# Tuning an antibody Fv against a RelE/ParE family toxin

A loop arginine stands out in this site, offering a binder both a positive charge to pair with and a long side chain to lie against. It belongs to a type II toxin-antitoxin system RelE/ParE family toxin from Pseudomonadota. All structures and binding effects here are computed, and none has been measured.

Target: MDSRNGSVCRYSPQAFVNQPQFHPKARAEFENSALFYDGKFPGLGLEFAAEVKTAVAFAYSHPEAGAPVAEDFRRVIVRRFPYWVVYRSQGARIYIIAVAHQRRKPNYWNDRT

Starting Fv: VH: EVQLQQSGAELVKPGASVKLSCKASGYTFDEGFVYWVKQRPGQGPEWIGEILPGIDTKKFNEKFKSKATLTVDKSSSTAYIQLSSLTSEDSAVYYCSSMTYISGSSSLKEYWGQGTTLTVSS VL: DVVMTQTPKFLLVSAGDRVTITCKASQSILEFLAWYQQKPGQSPKLLIYYASNRATGVPDRFTGSGYGTDFTFTISAVQAEDLAVYFCQQQVRAPYTFGGGTKLEIK

Predicted complex (target, then binder):
């Protein structure tokens, strides 16, 4: 699949401060959700991505503040949008397990390492 | 525990400028949005704009772009709105509000200051 | 800008009555609608977000519904302490505009 300029660059994990690692399914969730909102209103996907960046930055700066949800996983809410960022922390690093719509089945991401 | 303490009422003359403050406590200032709302008597509120101190991200209502300037002082956990070239139309109550993560929770919560009454009178 | 048209402007009811307030958006806002309560002399208080989710601590008698352009806020059995002005707000795109408000008074 050839990269299409605007959409791939806008929503890639490299666009985040500190460039956190995403589980492949979390990356897909983030990108697909941003594209969904862009399809509703021009620019809404960019606003969604900005709110996810804010939630990720919060988790990075305060890894113990997210609500525990399973084993070593924690979650923080995405402002304005009905999503959580599910992550695990290990020292100064965080790993994004899911960008989960709040209406999805609870803990559907449990098998993601 | 979370508090947004706004500065006291102001009485100013047309043409002047004023700077209103909103001091936050009880949460991490850099991680909470601060936004400002204008409310004239008998009218619905108007969203002025917002700032996220930690990332220095700002959004404005274009209606207020030349009237209002939003700033923060991270060292004092205080947000400011400066209103310039004041007219009687700027007489209103100005509120600050913040959304922040609750520690140990996945929830955001919205907190409001008590409001600052600005009266512009000749 | 998204224009929010809120009706009615005023309601006078008895305790125990069911109250219905509507907001109509000039364009789709999906589920991104909030409802606020503002009691006399107080700042606004968030009651409902995402059109139907009650904020923490908000009593069950306050409900919201809607998607797209047409939204409804209901108080199932009004109590004396519900005397306030109620506002909707769209939260889909800046400027995040409010409705004109509904003043609720209790006989």
């Amino acid at each position: 699949m050839d990269s299409r300029n605007g959409s791939v660059c806008r929503y890639s994990p490299q666009a985040f401060v500190n460039q956190p690692q995403f589980h492949p399914k979390a990356r897909a969730e983030f990108e697909n959700s941003a594209l969904f909102y862009d399809g509703k209103f021009p620019g809404l996907g960019l606003e969604f991505a900005a709110e996810v960046k804010t939630a990720v930055a919060f988790a990075y700066s305060h890894p113990e503040a997210g609500a525990p949800v399973a084993e070593d996983f924690r979650r923080v809410i995405v402002r304005r949008f009905p999503y959580w960022v599910v992550y695990r922390s290990q020292g100064a690093r965080i790993y994004i397990i899911a960008v989960a719509h709040q209406r999805r089945k609870p803990n559907y991401w449990n098998d993601r390492t | 525990e979370v508090q947004l303490q706004q500065s006291g009422a102001e009485l100013v003359k047309p043409g002047a400028s004023v700077k209103l403050s909103c001091k936050a406590s009880g949460y991490t200032f850099d991680e909470g949005f601060v936004y400002w709302v204008k409310q004239r008597p008998g009218q619905g509120p108007e969203w002025i704009g917002e700032i996220l101190p930690g990332i220095d991200t700002k959004k404005f209502n274009e209606k207020f772009k030349s009237k209002a300037t939003l700033t923060v002082d991270k060292s004092s956990s205080t947000a400011y709105i400066q209103l310039s070239s004041l007219t009687s139309e700027d007489s209103a109550v100005y509120y600050c509000s913040s959304m922040t993560y609750i520690s140990g929770s996945s929830s955001l919560k919205e907190y409001w200051g008590q409001g600052t009454t600005l009266t512009v009178s000749s | 800008d998204v224009v929010m048209t809120q009706t009615p402007k005023f309601l006078l009811v008895s305790a125990g009555d069911r109250v219905t307030i509507t907001c109509k958006a000039s364009q789709s806002i999906l589920e991104f609608l909030a409802w606020y309560q503002q009691k006399p002399g107080q700042s606004p208080k968030l009651l409902i977000y995402y059109a139907s989710n009650r904020a923490t601590g908000v009593p069950d008698r306050f409900t919201g519904s809607g998607y797209g352009t047409d939204f409804t806020f209901t108080i199932s059995a009004v109590q004396a302490e519900d005397l306030a002005v109620y506002f909707c707000q769209q939260q889909v795109r800046a400027p995040y505009t409010f409705g004109g408000g509904t003043k609720l008074e209790i006989k």

Numbering runs sequentially along each chain, rather than by an antibody scheme. Binder residues carry VH or VL, and unprefixed residues are the target's.

That arginine is R79. At the start it forms a salt bridge with VH E50, with VH F33, VH M99 and VH L108 packed around it. VH also reaches the helix bearing T54 and F58, while VL covers Y37 to L44 and R80 to P82. Each mutant is built on and compared with the reference, meaning the best design so far.

## VH L108V

Against the reference, VH L108V likely ties on predicted binding. The shorter side chain in CDR-H3 still rests on I77 and R79, so leucine's extra carbon seems dispensable. Nearby, VH E31 and VH Y101 pick up R79, while VH E31 leaves F58 and H62 and VH F33 leaves T54. The leucine stays.

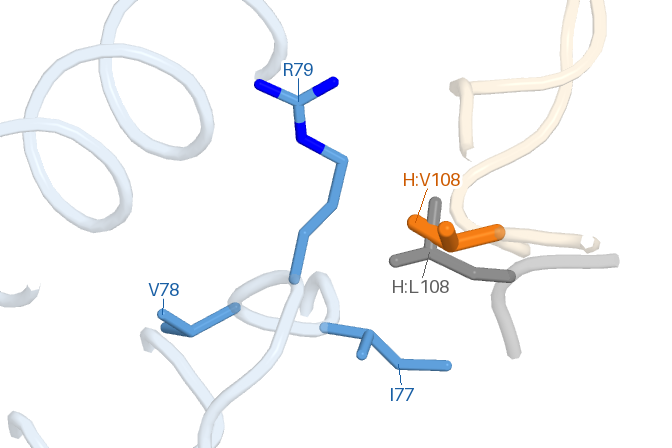
VH L108V beside I77, V78 and R79, with the old side chain gray, the new one orange and target residues blue. Each close-up shows one of several predicted models, with close polar atoms joined by dashes; the discussion ignores those that don't recur across predictions.

## VH F33N+L108D

VH F33N+L108D, compared with the reference, is predicted to reduce affinity sharply. VH F33 in CDR-H1 lies against T54 and R79, and VH L108 against I77 and R79. The mutant has no reliable docked model. Aspartate might seem a natural partner for arginine, but both changes remove hydrophobic surface that probably matters. This pair cannot apportion the blame, and neither is kept.

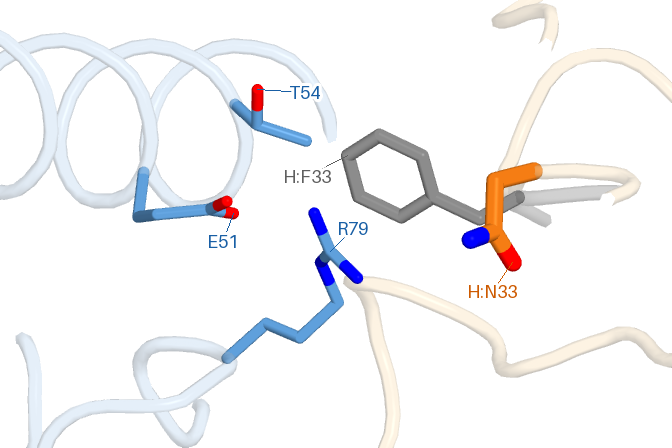
VH F33N overlaid on the reference pose, with E51, T54 and R79.

## VH L52F

VH L52F is expected to make no real difference to binding. Leucine and phenylalanine both contact T54 from this CDR-H2 position. The ring finds no new partner, which may be why its bulk earns nothing. The reference is unchanged.

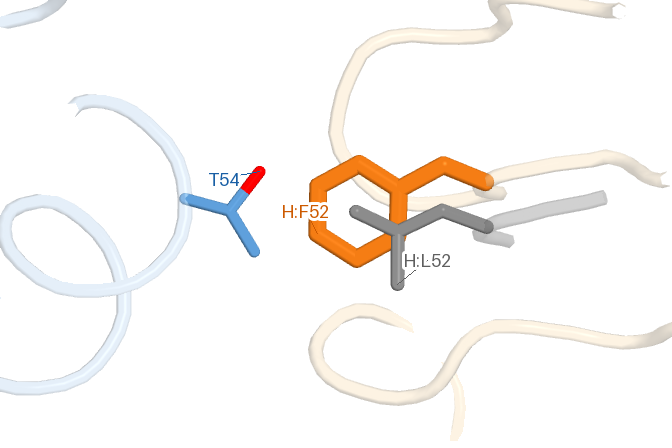
VH L52F next to T54.

## VH G54Y

Against the reference, VH G54Y wins on predicted binding. The CDR-H2 glycine has no consistent target contact, whereas tyrosine settles onto A57 and F58. Covering that nonpolar helix face with a ring is a plausible source of the gain. VL L30 also picks up F41. This mutant becomes the reference.

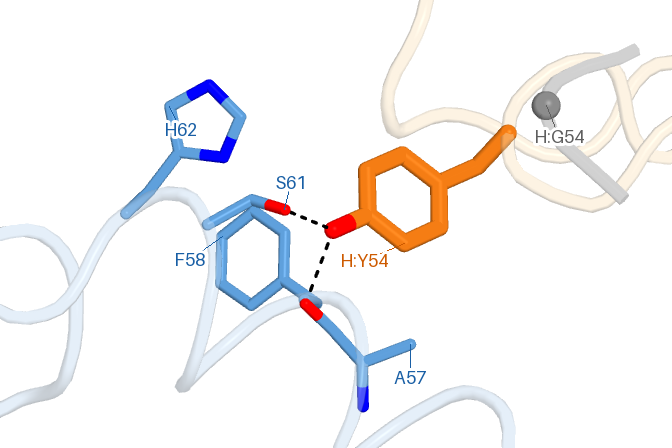
VH G54Y with A57, F58, S61 and H62.

## VH Y54E

VH Y54E is predicted to leave affinity far below the reference's, and the complex can no longer be modelled with confidence. Glutamate gives up the ring on A57 and F58. Since glycine works without one, the likely extra cost is a charge facing nonpolar side chains. Tyrosine stays.

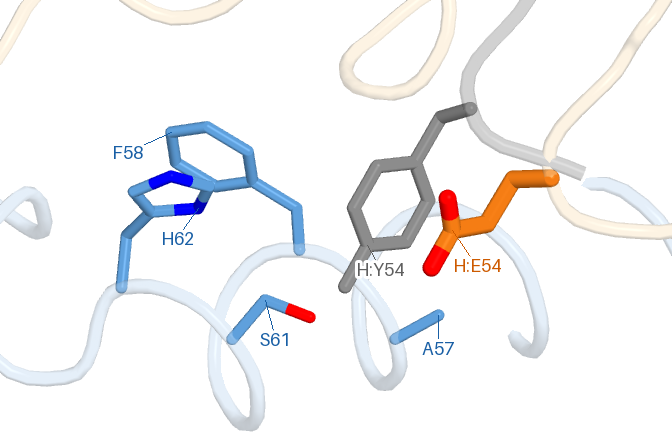
VH Y54E with A57, F58, S61 and H62.

## VH F33I

VH F33I is expected to impair binding. Isoleucine holds on to R79 but loses T54. Hydrophobicity alone is apparently not enough here, as a short, branched side chain cannot span the gap the way a flat ring does. The change is dropped.

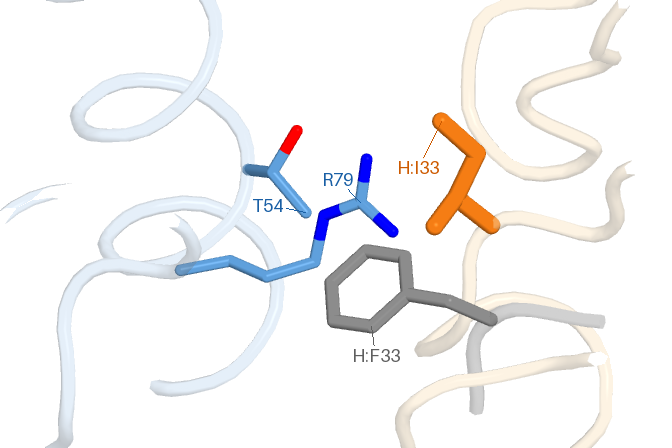
VH F33I with T54 and R79.

## VH F33N

Against the reference, VH F33N alone loses on computed binding by a wide margin. No dependable pose emerges to replace the ring's contacts with T54 and R79. Asparagine lacks both the ring's reach and isoleucine's hydrophobicity, which would explain the steeper fall. It could account for the earlier double mutant too, leaving VH L108D's own effect unknown. Phenylalanine is retained.

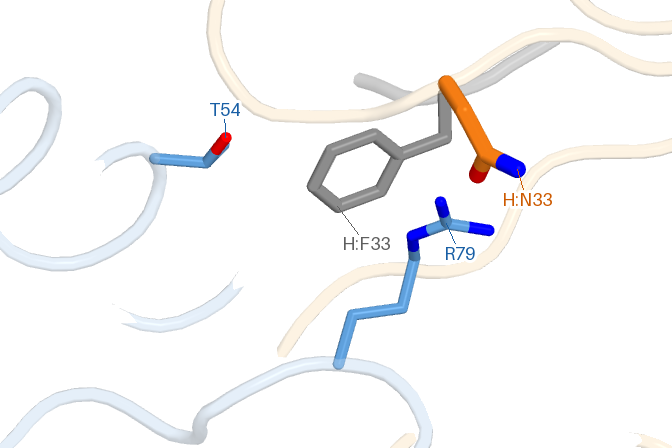
VH F33N placed on the reference pose, with T54 and R79.

## VL L30V

VL L30V, compared with the reference, is predicted to reduce affinity. Leucine in CDR-L1 nestles against Y37, K40 and F41, while valine only grazes K40 and L44. VL F32 also loses P82, and VH K59 comes close to the like-charged R79. The shortening tolerated at VH 108 seems to cost this position its reach to the aromatic rings, so leucine stays.

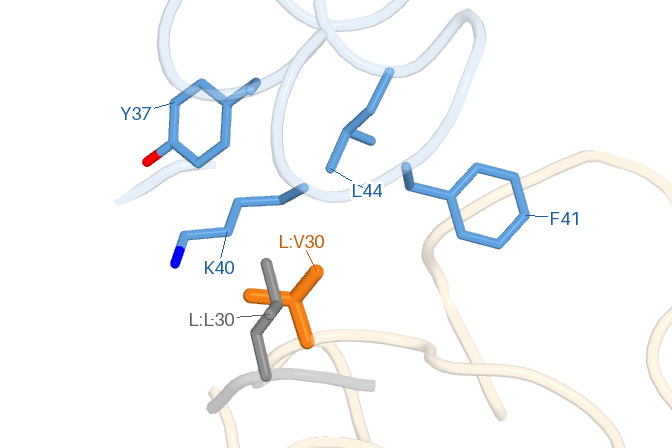
VL L30V with Y37, K40, F41 and L44.

## VH Y54H + VL L30V

VH Y54H + VL L30V is expected to impair binding severely. The changes disturb the A57/F58 patch and the Y37/K40/F41 patch at once, and the resulting pose is too uncertain to read. The drop exceeds that of VL L30V alone, suggesting that the smaller, more polar histidine is a poor stand-in for tyrosine, at least in this combination. Neither is carried forward.

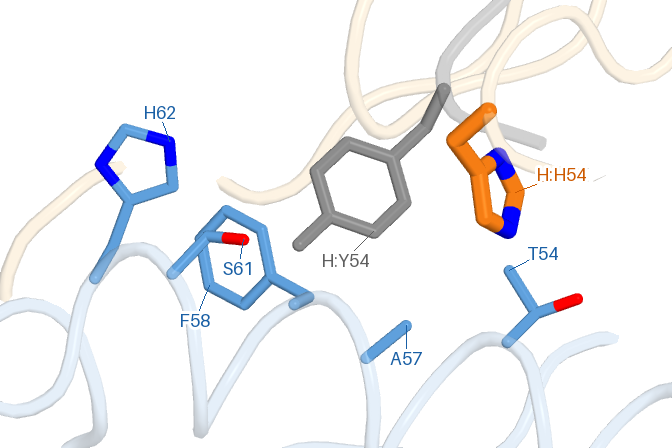
VH Y54H with T54, A57, F58, S61 and H62.

## VH M99W

Against the reference, VH M99W likely ties on modelled binding. Tryptophan takes over methionine's CDR-H3 contact with R79, but VH L108 loses that arginine and VH E31 loses a hydrogen bond to H62. The indole may simply trade one contact for another. Methionine stays.

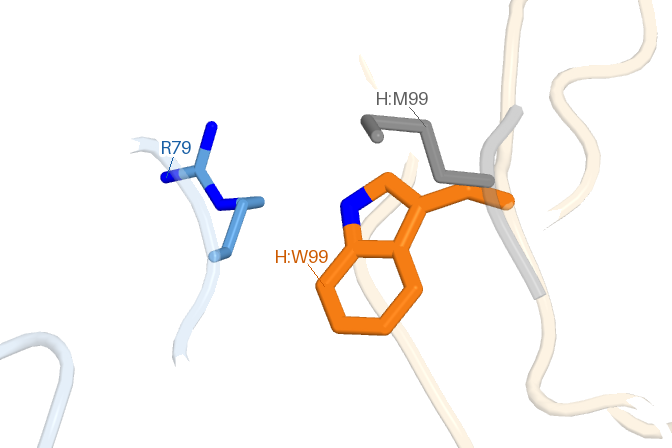
VH M99W against R79.

## VH I55L + VL Y50E

VH I55L + VL Y50E is predicted to lower affinity relative to the reference. VH 55 is marginal either way, brushing T54 as isoleucine and V17 as leucine. In CDR-L2, glutamate preserves the tyrosine's hydrogen bond to the F81 backbone and its contact with P82, but stops packing against R80 and F81. VL F32 loses P82 as well. The missing ring is the likelier cause, though neither change is tested alone. Both are discarded.

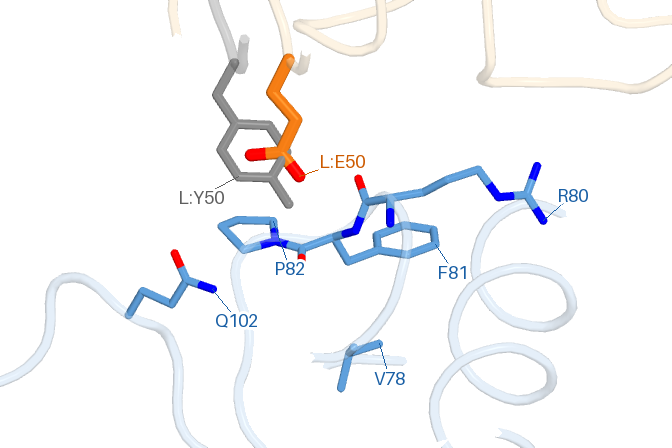
VL Y50E with V78, R80, F81, P82 and Q102.

## VH F33W

VH F33W is predicted to improve binding. Its partners remain T54 and R79, so the contacts alone do not explain the gain. A broader, electron-rich indole may cover them better and suit the arginine's charge, consistent with the predicted order of tryptophan, phenylalanine, isoleucine, then asparagine. This is the new reference.

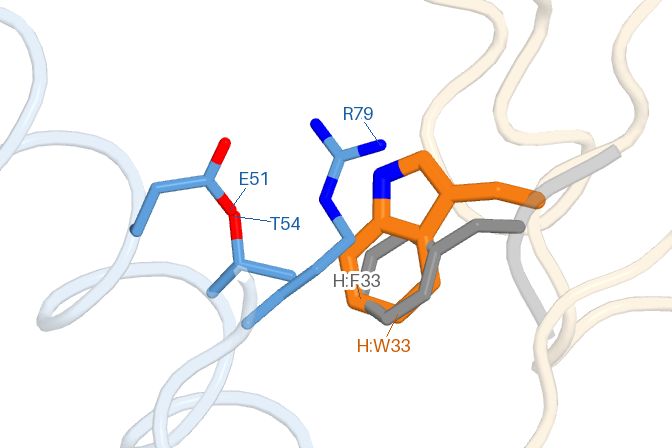
VH F33W with E51, T54 and R79.

## VH E31L+S106Y

Against the reference, VH E31L+S106Y wins on predicted binding. In CDR-H1, leucine keeps the glutamate's contact with F58 but gives up H62, hydrogen bond included. In CDR-H3, serine rests on R75, whereas tyrosine reaches in among F58, A59, H62, A65, G66 and V76. It hydrogen-bonds to the backbones of F58 and H62, and its own backbone pairs with that of I77.

VH W33 also gains F58, and VH Y54 switches its hydrogen bond from S61 to the A57 backbone. Filling that pocket looks useful, but the credit belongs to the pair, and both changes enter the reference.

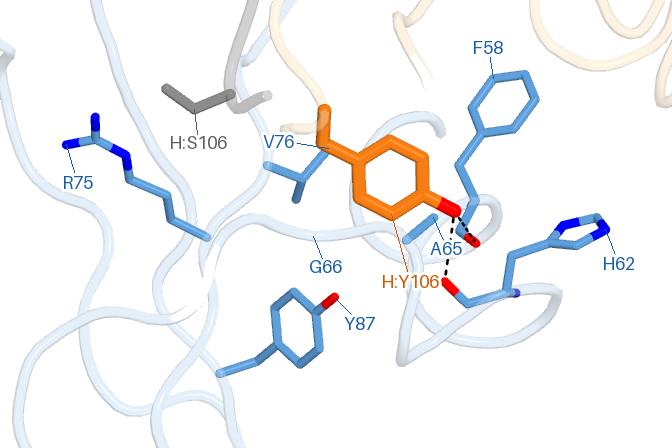
VH S106Y with F58, H62, A65, G66, R75, V76 and Y87.

## VH G32R

VH G32R, compared with the reference, is predicted to reduce affinity greatly. The CDR-H1 glycine only skims F58, while arginine lies across T54 and F58. However, VH L31 and VH W33 both lose F58, and VH Y54 loses its bond to A57. VH W33 gains a hydrogen bond to E51, but VH E50 moves near that same acidic residue. The arginine seems to crowd out better contacts, so glycine stays.

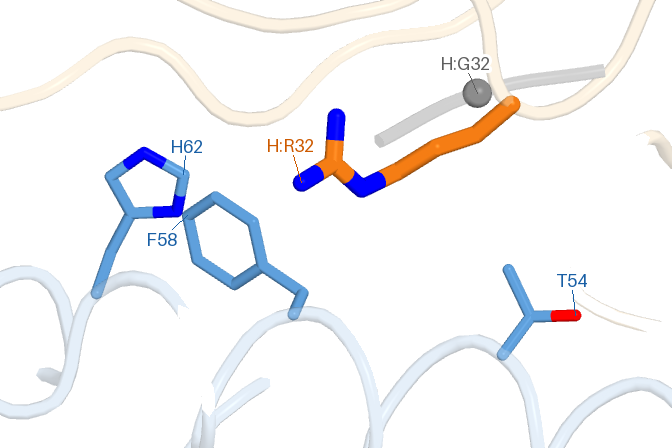
VH G32R with T54, F58 and H62, with the previous binder overlaid on the new pose.

## The best design

The best design carries VH E31L+F33W+G54Y+S106Y with VL unchanged. It is predicted to bind far better than the start, and its interface is modelled with confidence.

Final Fv: VH: EVQLQQSGAELVKPGASVKLSCKASGYTFDLGWVYWVKQRPGQGPEWIGEILPYIDTKKFNEKFKSKATLTVDKSSSTAYIQLSSLTSEDSAVYYCSSMTYISGSYSLKEYWGQGTTLTVSS VL: DVVMTQTPKFLLVSAGDRVTITCKASQSILEFLAWYQQKPGQSPKLLIYYASNRATGVPDRFTGSGYGTDFTFTISAVQAEDLAVYFCQQQVRAPYTFGGGTKLEIK

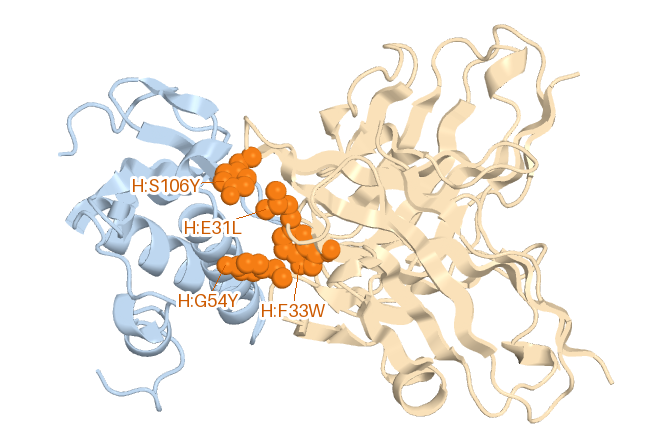
The final complex, with the target pale blue, the binder pale orange and side chains that differ from the start as orange spheres.

## What this target wants

The predictions favor aromatic and hydrophobic cover around F58 and R79. That means a broad ring at VH 33 spanning T54, F58 and R79, tyrosine at VH 54 over A57 and F58, and leucine at VH 31 together with tyrosine at VH 106. They also favor keeping leucine at VL 30 for the Y37 patch and, less certainly, tyrosine at VL 50 for the R80 to P82 loop.

The final model retains the VH E50 salt bridge to R79, the CDR-H3 backbone bonds to A65 and I77, and hydrogen bonds from VL V92 and VL Y96 to R80, although no mutant tests these directly. VH 52, VH 99 and VH 108 each tolerate the hydrophobic alternative tried, with no predicted gain.

The models argue against a smaller or polar residue at VH 33, an acid at VH 54, a shorter side chain at VL 30, and a bulky, charged one at VH 32, where glycine appears to leave its neighbors room to reach F58.